Nanobody recognition of an acidic surface on a Vibrio acetyltransferase

A protein surface rich in carboxylates is difficult to bind, because charged groups give up their water reluctantly and a partner must repay that cost with well-placed polar and nonpolar contacts. The site examined here, on the Vibrio [ribosomal protein uS5]-alanine N-acetyltransferase, posed this problem for a nanobody. Every structure and binding outcome described below was computed rather than measured.

The target sequence was: MERLSTPQQVFEQDGDIILRTAEPTDGQLISDYFIANRAHLKQWEPRREDAFFSESGWTQRLIKLNELHRMGLGYYLIIIDSESGEMLGTVSFSNISRFPFHACNLGYSLGENAQGRGVMTRALKMAVNYMFNIQNIHRIMAGYMPRNQRSEAVLNRLGFKREGFAEDYLLIDGRWEDHNLTSLINPNWKES

The starting nanobody, numbered sequentially along its chain, was: EVQLVESGGGLVQPGGSLRLSCAASGFTFSNFYMGWFRQAPGQEREFVAAINSSGSFTDYSDSAEGRFTISRDNAKNTVYLQMNSLKPEDTGVYFCARRYSFSRAYRGAVWGQGTQVTVSS

Computed backbone of the complex, before any changes:
């Protein structure tokens, strides 16, 4: 008998950062993050319509993301500075597939002013723990553009292993970009 | 130093109104969710109302819905609770809370010292 009620939400803290599930009430917090970091993230992110940079647009997006969360089909998490309340970054899991694959895709972003504090490594450790030990996912996959040295370093520190290369993998800032493909395997996956 | 200072409590007759204020300092007020909780003698502290950082979303307990209104003024670093149609059951100490989300759990909250509200004829 599978429990198909709302999957457990995330609220985890590591020192000065909190990782938590985004809620529809976070529209301004998230839109402000993407507005402030628009230039910094441009070369790493798909082009976005104007609604992506507004509270109302994010509120509508979060309603849909919360539905995916309720269904166990996607999780959208945000990183918060515990003292200032500032949003520092995002962590998302998408394309969640169960038997026989038990896998998902990881995406993440970090704000310009949050660099150099170990924020993403700490946040991803908490997020991976949630996916492996709470959601019992077996494989987390992540791709990064070869020139994205920061992303490569974070994934290496977390133990992701390179599995391949995908030509013209994602449409980023108006161009089809190649990606290195990596994965992380859950050593404690449990058959229910 | 993070501080939350509640005011506006007092003695009021049933059916009356009160407006509570909570002045915040020592942190970036506009980045946080805020809330009001209350505690009657001999009882656990209970959720009353919550408001997100922009003020665009609010949530209320069943007992507060329709009678109380939470609001905020980010320029004044202040959150308010307008309480109308007060009942003796509303008697208690009302606490302002700084919060990270709309969760009704107390996790990570910072509390004020409270203001007494007494509804009695």

In the starting model, CDR1 residues N31 and F32 lay against the target's S84–G85 loop, while Y33 hydrogen-bonded to target T25 and D26. CDR2 met target T25, Q28, E55 and T59, and CDR3 stretched from target F11 and I18 to E23 and T25. Each candidate was made from the best design so far, termed the parent, and all mutations were in the nanobody.

The S54→E/F102→K variant was predicted to bind far less tightly than the parent. S54 had hydrogen-bonded to target Q28 and E55, and F102 had rested on target T25. The variant could not be placed reliably, so repulsion between the new glutamate and target E55 remained only a possible cause.

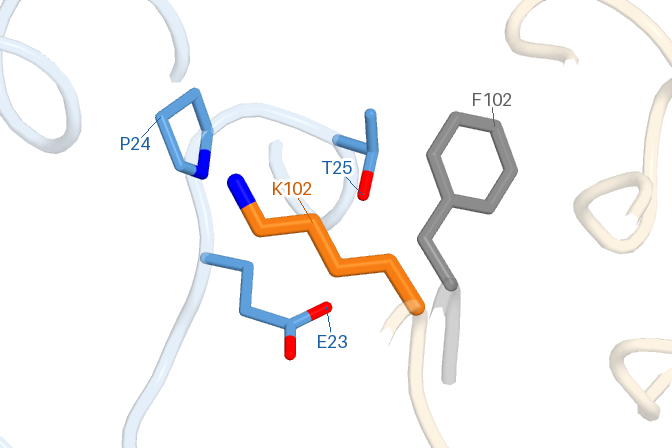
F102→K is shown near target E23, P24 and T25, with the old side chain gray, the new one orange and target residues blue. Only one of the repeated predictions is pictured each time, with dashes for its possible hydrogen bonds; the text goes by what most predictions agree on, which may be fewer bonds.

The model indicated that Y100→R greatly weakened the interface. The tyrosine had covered target F11, I18 and S82, and no dependable binding geometry emerged with arginine. A charged group was probably ill suited to this largely nonpolar patch.

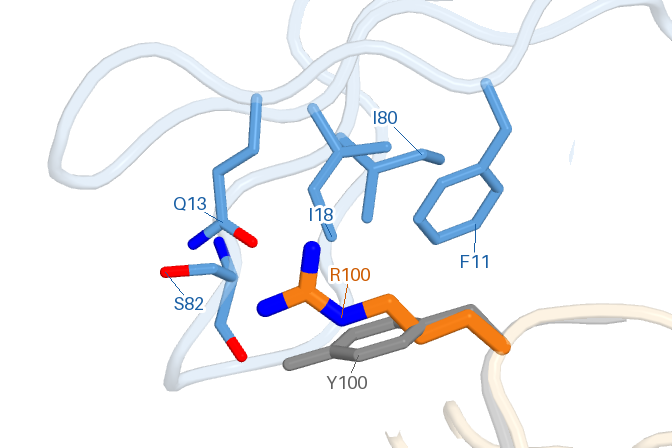
Y100→R is overlaid on the parent's pose beside target F11, Q13, I18, I80 and S82.

For S53→R/R104→L, predicted affinity improved, and this candidate became the parent. Whereas S53 had made no lasting contact, R53 formed a salt bridge with target D32, hydrogen-bonded to target Q28 and lay against target L29. Position 104 had no stable contact before or after, and nanobody Y33 lost its hold on target T25. The reach and charge of R53 offered the likeliest explanation, although neither mutation was tested alone.

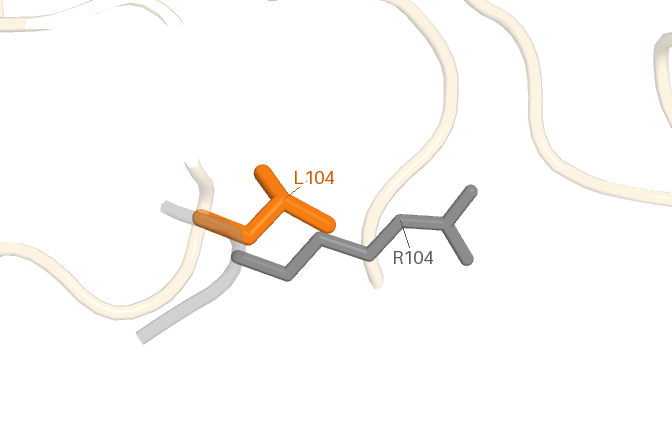
R104→L is shown with no target residue near enough to draw.

When S101→W/F102→H/S103→N was modelled, it appeared to impair binding severely. W101 extended beyond the serine's contact with target R20 to reach Q9, F11 and E23, and N103 hydrogen-bonded to target Q9 and E23. H102 stayed on target T25 but lost the backbone hydrogen bond to target E23. The mostly richer contacts did not explain so large a decline.

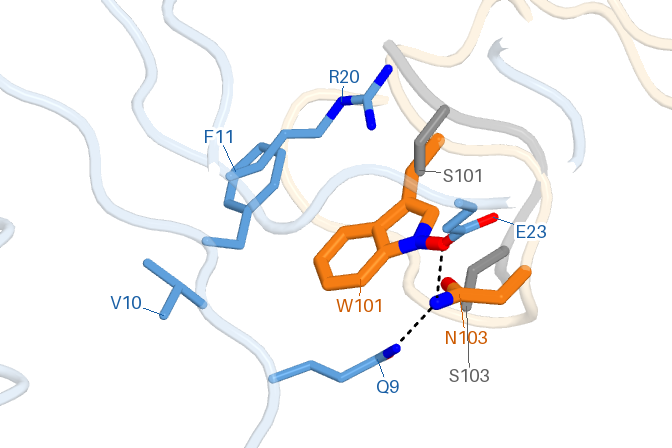
S101→W and S103→N appear with target Q9, V10, F11, R20 and E23.

After Y33→T, computed binding moved downward. The tyrosine had hydrogen-bonded to target D26, whereas threonine made no persistent contact, presumably because its hydroxyl could not reach as far.

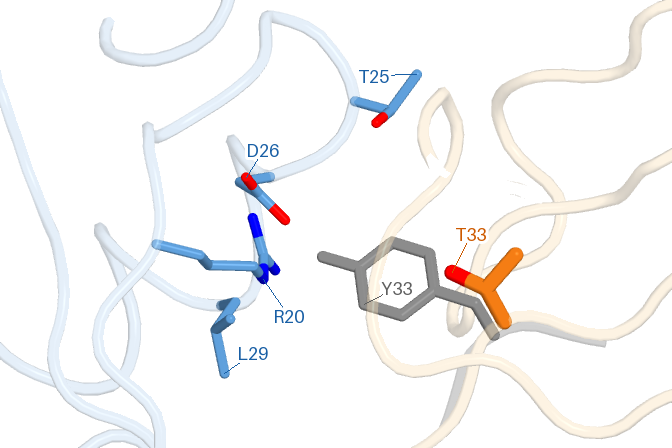
Y33→T appears with target R20, T25, D26 and L29.

Relative to the parent, Y100→K made the nanobody a far poorer predicted binder. As with arginine, the complex could not be modelled with confidence, again suggesting that target F11 and I18 accommodated a positive charge badly.

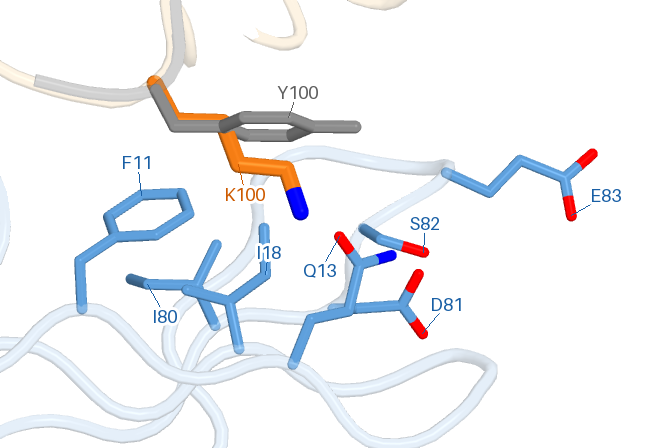
Y100→K is overlaid on the parent's pose near target F11, I18, I80 and S82.

The N52→W/F102→H variant was expected to bind much less tightly than the parent. W52 touched target T25 but gave up the asparagine's hydrogen bond to its backbone, and nanobody S54 and F57 lost contacts with target E55 and T59, respectively. H102 retained the phenylalanine's contacts. The bulky indole may have displaced CDR2, though the more polar histidine could also have contributed.

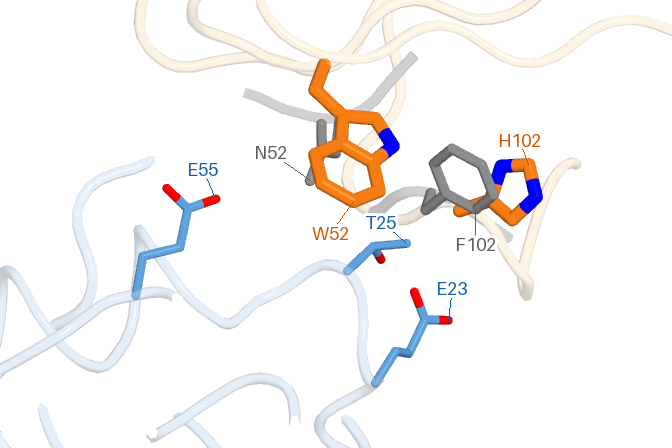
N52→W and F102→H appear with target E23, T25 and E55.

According to the model, N31→S/F57→N weakened the interface markedly. S31 remained against target G85 but lacked the hydrogen bond to the target S84 backbone. F57 had spanned target P24, T25 and T59, whereas N57 only grazed T25. Nanobody N52 and S54 also lost their bonds to target T25 and E55, suggesting that the ring had helped to seat CDR2.

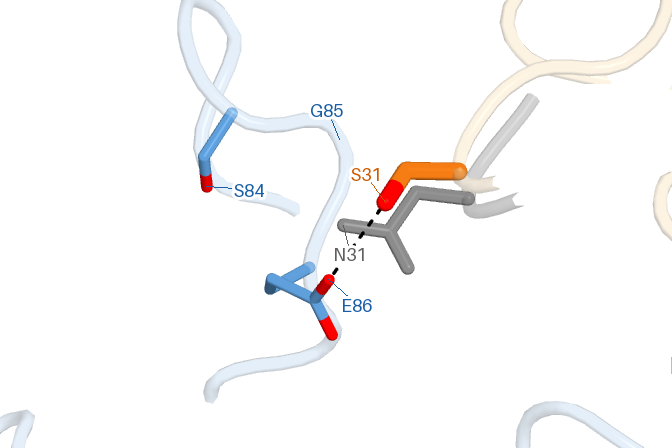
N31→S appears with target S84, G85 and E86.

With R53→K/F57→E, predicted affinity fell sharply. Lysine preserved the charge but not the arginine's bonds to target D32 and Q28, and E57 scarcely reached target T25. The same N52 and S54 hydrogen bonds disappeared. Both mutated positions lost contacts, so neither could be blamed alone.

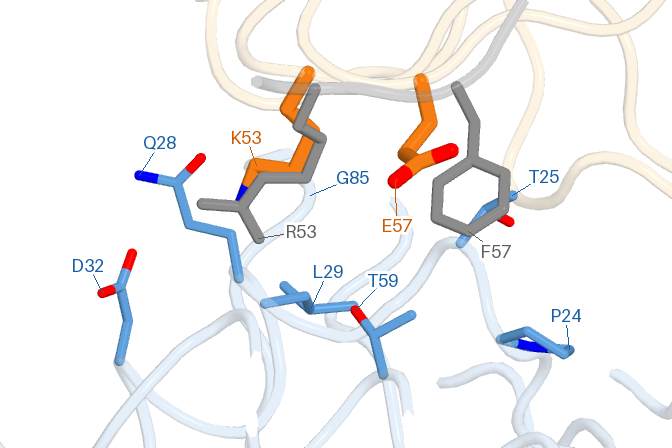
R53→K and F57→E appear with target P24, T25, Q28, L29, D32, T59 and G85.

Modelling of S101→Y/F102→D/Y106→M pointed to greatly impaired binding. Y101 added contacts with target F11 and E23, D102 kept those of the phenylalanine, and position 106 remained unengaged, while nanobody S54 lost its bond to target E55. Placing a carboxylate near target E23 may have outweighed the added packing.

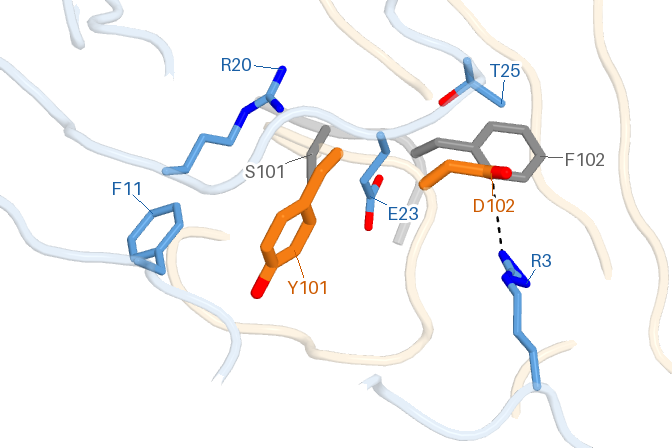
S101→Y and F102→D appear with target R3, F11, R20, E23 and T25.

Following R53→Y/F57→Y/Y100→V, computed binding dropped steeply. Y53 still met target Q28 and L29 but could not form the salt bridge to D32, and Y57 retained only target T25. V100 stayed on target F11 and I18 but lost S82. New contacts from nanobody F47 and D59 to target R3 evidently did not compensate.

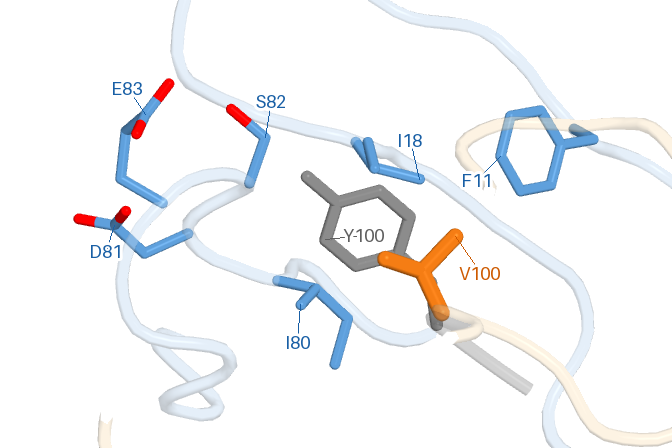
Y100→V appears with target F11, I18 and I80 through E83.

Compared with the parent, R99→A/Y100→L/Y106→E gave a better predicted binder, and all three mutations were carried forward. L100 preserved the packing against target F11, I18 and S82 and the backbone hydrogen bond to target R20, losing only the tyrosine's bond to the S82 backbone. An aromatic ring therefore seemed dispensable here. Positions 99 and 106 had no lasting contacts before or after, so the contacts left the gain unexplained.

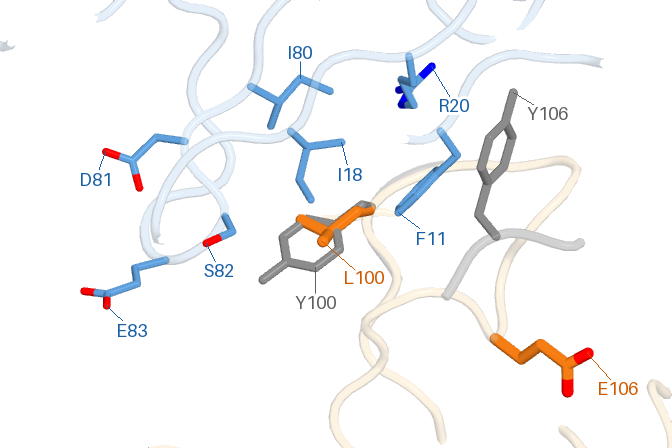
Y100→L and Y106→E appear with target F11, I18, R20 and I80 through E83.

The G55→S variant was predicted to bind more tightly than the parent and replaced it. Neither glycine nor serine engaged the target stably, but neighbouring S54 gained packing against target Q28. Serine permits fewer backbone conformations than glycine and may have steadied CDR2.

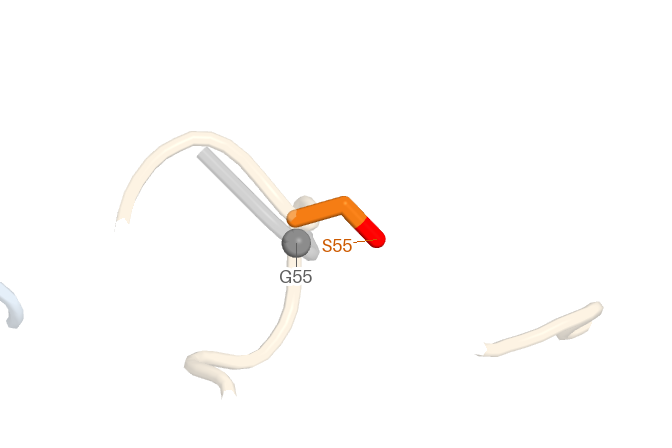
G55→S is shown with no target residue within drawing range.

In the model, S54→I/F57→L/S101→R substantially weakened the interface. I54 kept contact with target Q28 but had no hydroxyl for target E55, and L57 lost target P24 and T59. R101 gained a salt bridge to target E23, yet nanobody N52 and S103 lost hydrogen bonds and L100 left target F11. The new ion pair apparently could not offset disruption in both loops.

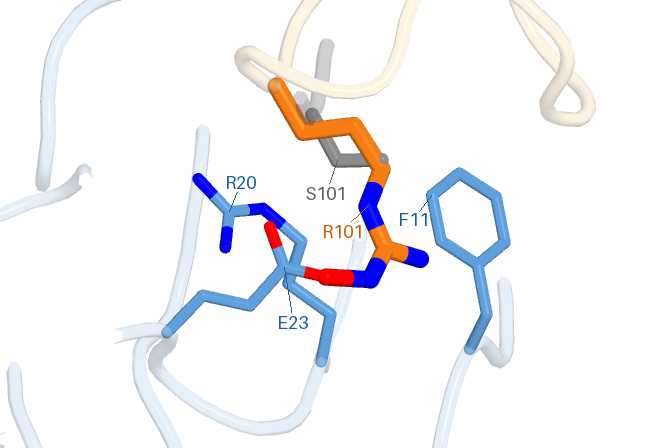
S101→R appears with target F11, R20 and E23.

For F102→R, predicted affinity was much lower. Arginine exchanged the ring's contact with target T25 for a salt bridge to target E23. Nanobody S103 lost its hydrogen bonds to that glutamate and L100 lost target F11, although Y33 regained target T25. The arginine probably competed for a carboxylate that was already well satisfied.

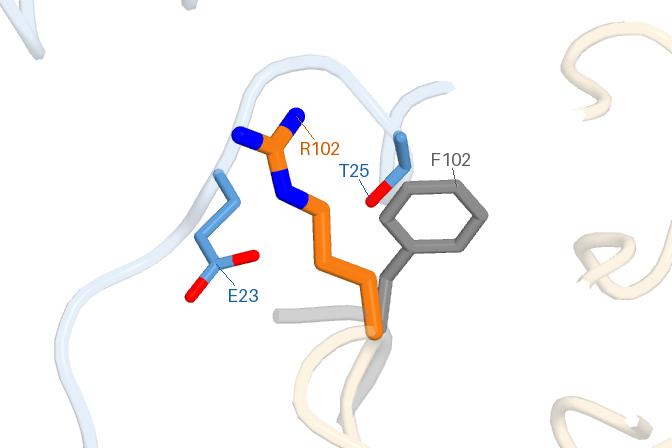
F102→R appears with target E23 and T25.

Once modelled, Y33→D/F57→E appeared to damage binding heavily. D33 replaced a hydrogen bond to target D26 with a nearby like charge, and E57 kept only target T25. Nanobody R53 lost its bonds to target Q28 and D32 and approached target R20, consistent with repulsion and lost packing having shifted the interface.

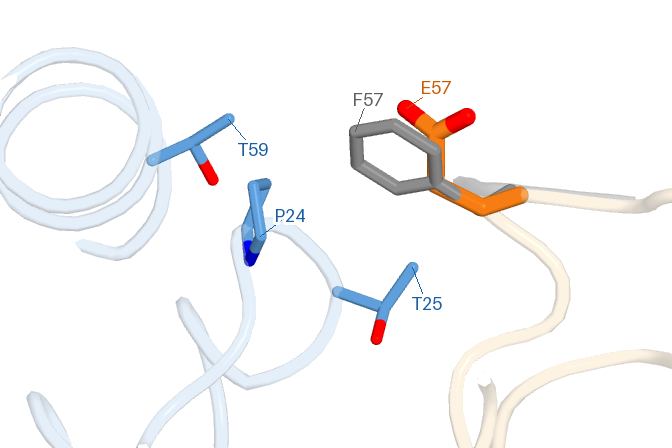
F57→E appears with target P24, T25 and T59.

The best design overall carried S53→R/G55→S/R99→A/Y100→L/R104→L/Y106→E. Its interface was modelled confidently, and it was predicted to bind far better than the starting nanobody.

Its sequence was: EVQLVESGGGLVQPGGSLRLSCAASGFTFSNFYMGWFRQAPGQEREFVAAINRSSSFTDYSDSAEGRFTISRDNAKNTVYLQMNSLKPEDTGVYFCARALSFSLAERGAVWGQGTQVTVSS

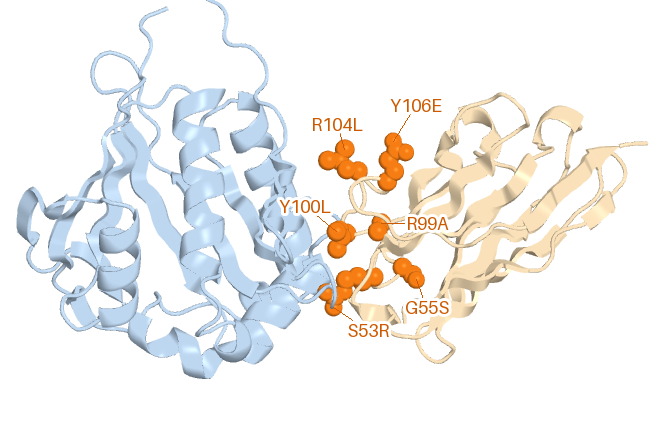
The final complex is shown with the target pale blue, the nanobody pale orange and the side chains that differ from the start as orange spheres.

Taken together, the predictions favored a CDR2 with arginine at 53 to reach target D32 and Q28, small polar residues at 52, 54 and 56 to bond with target T25 and E55, serine at 55, and phenylalanine at 57 across target P24, T25 and T59. In CDR1 they favored tyrosine at 33 to reach target D26, with N31 and F32 retained against the target's S84–G85 loop. In CDR3 they favored an uncharged, hydrophobic residue such as leucine at 100 over target F11 and I18, and phenylalanine at 102 on target T25. The final model also placed S103 on target E23, and L104 and R107 on target F11. The predictions disfavored charge at 100 or 102 and, on the less direct evidence of combined mutations, acidic residues at 33, 54 or 57 and bulk at 52 or 101. Despite the acidity of the site, a new salt bridge accompanied better predicted binding only when the hydrophobic contacts of positions 57, 100 and 102 survived.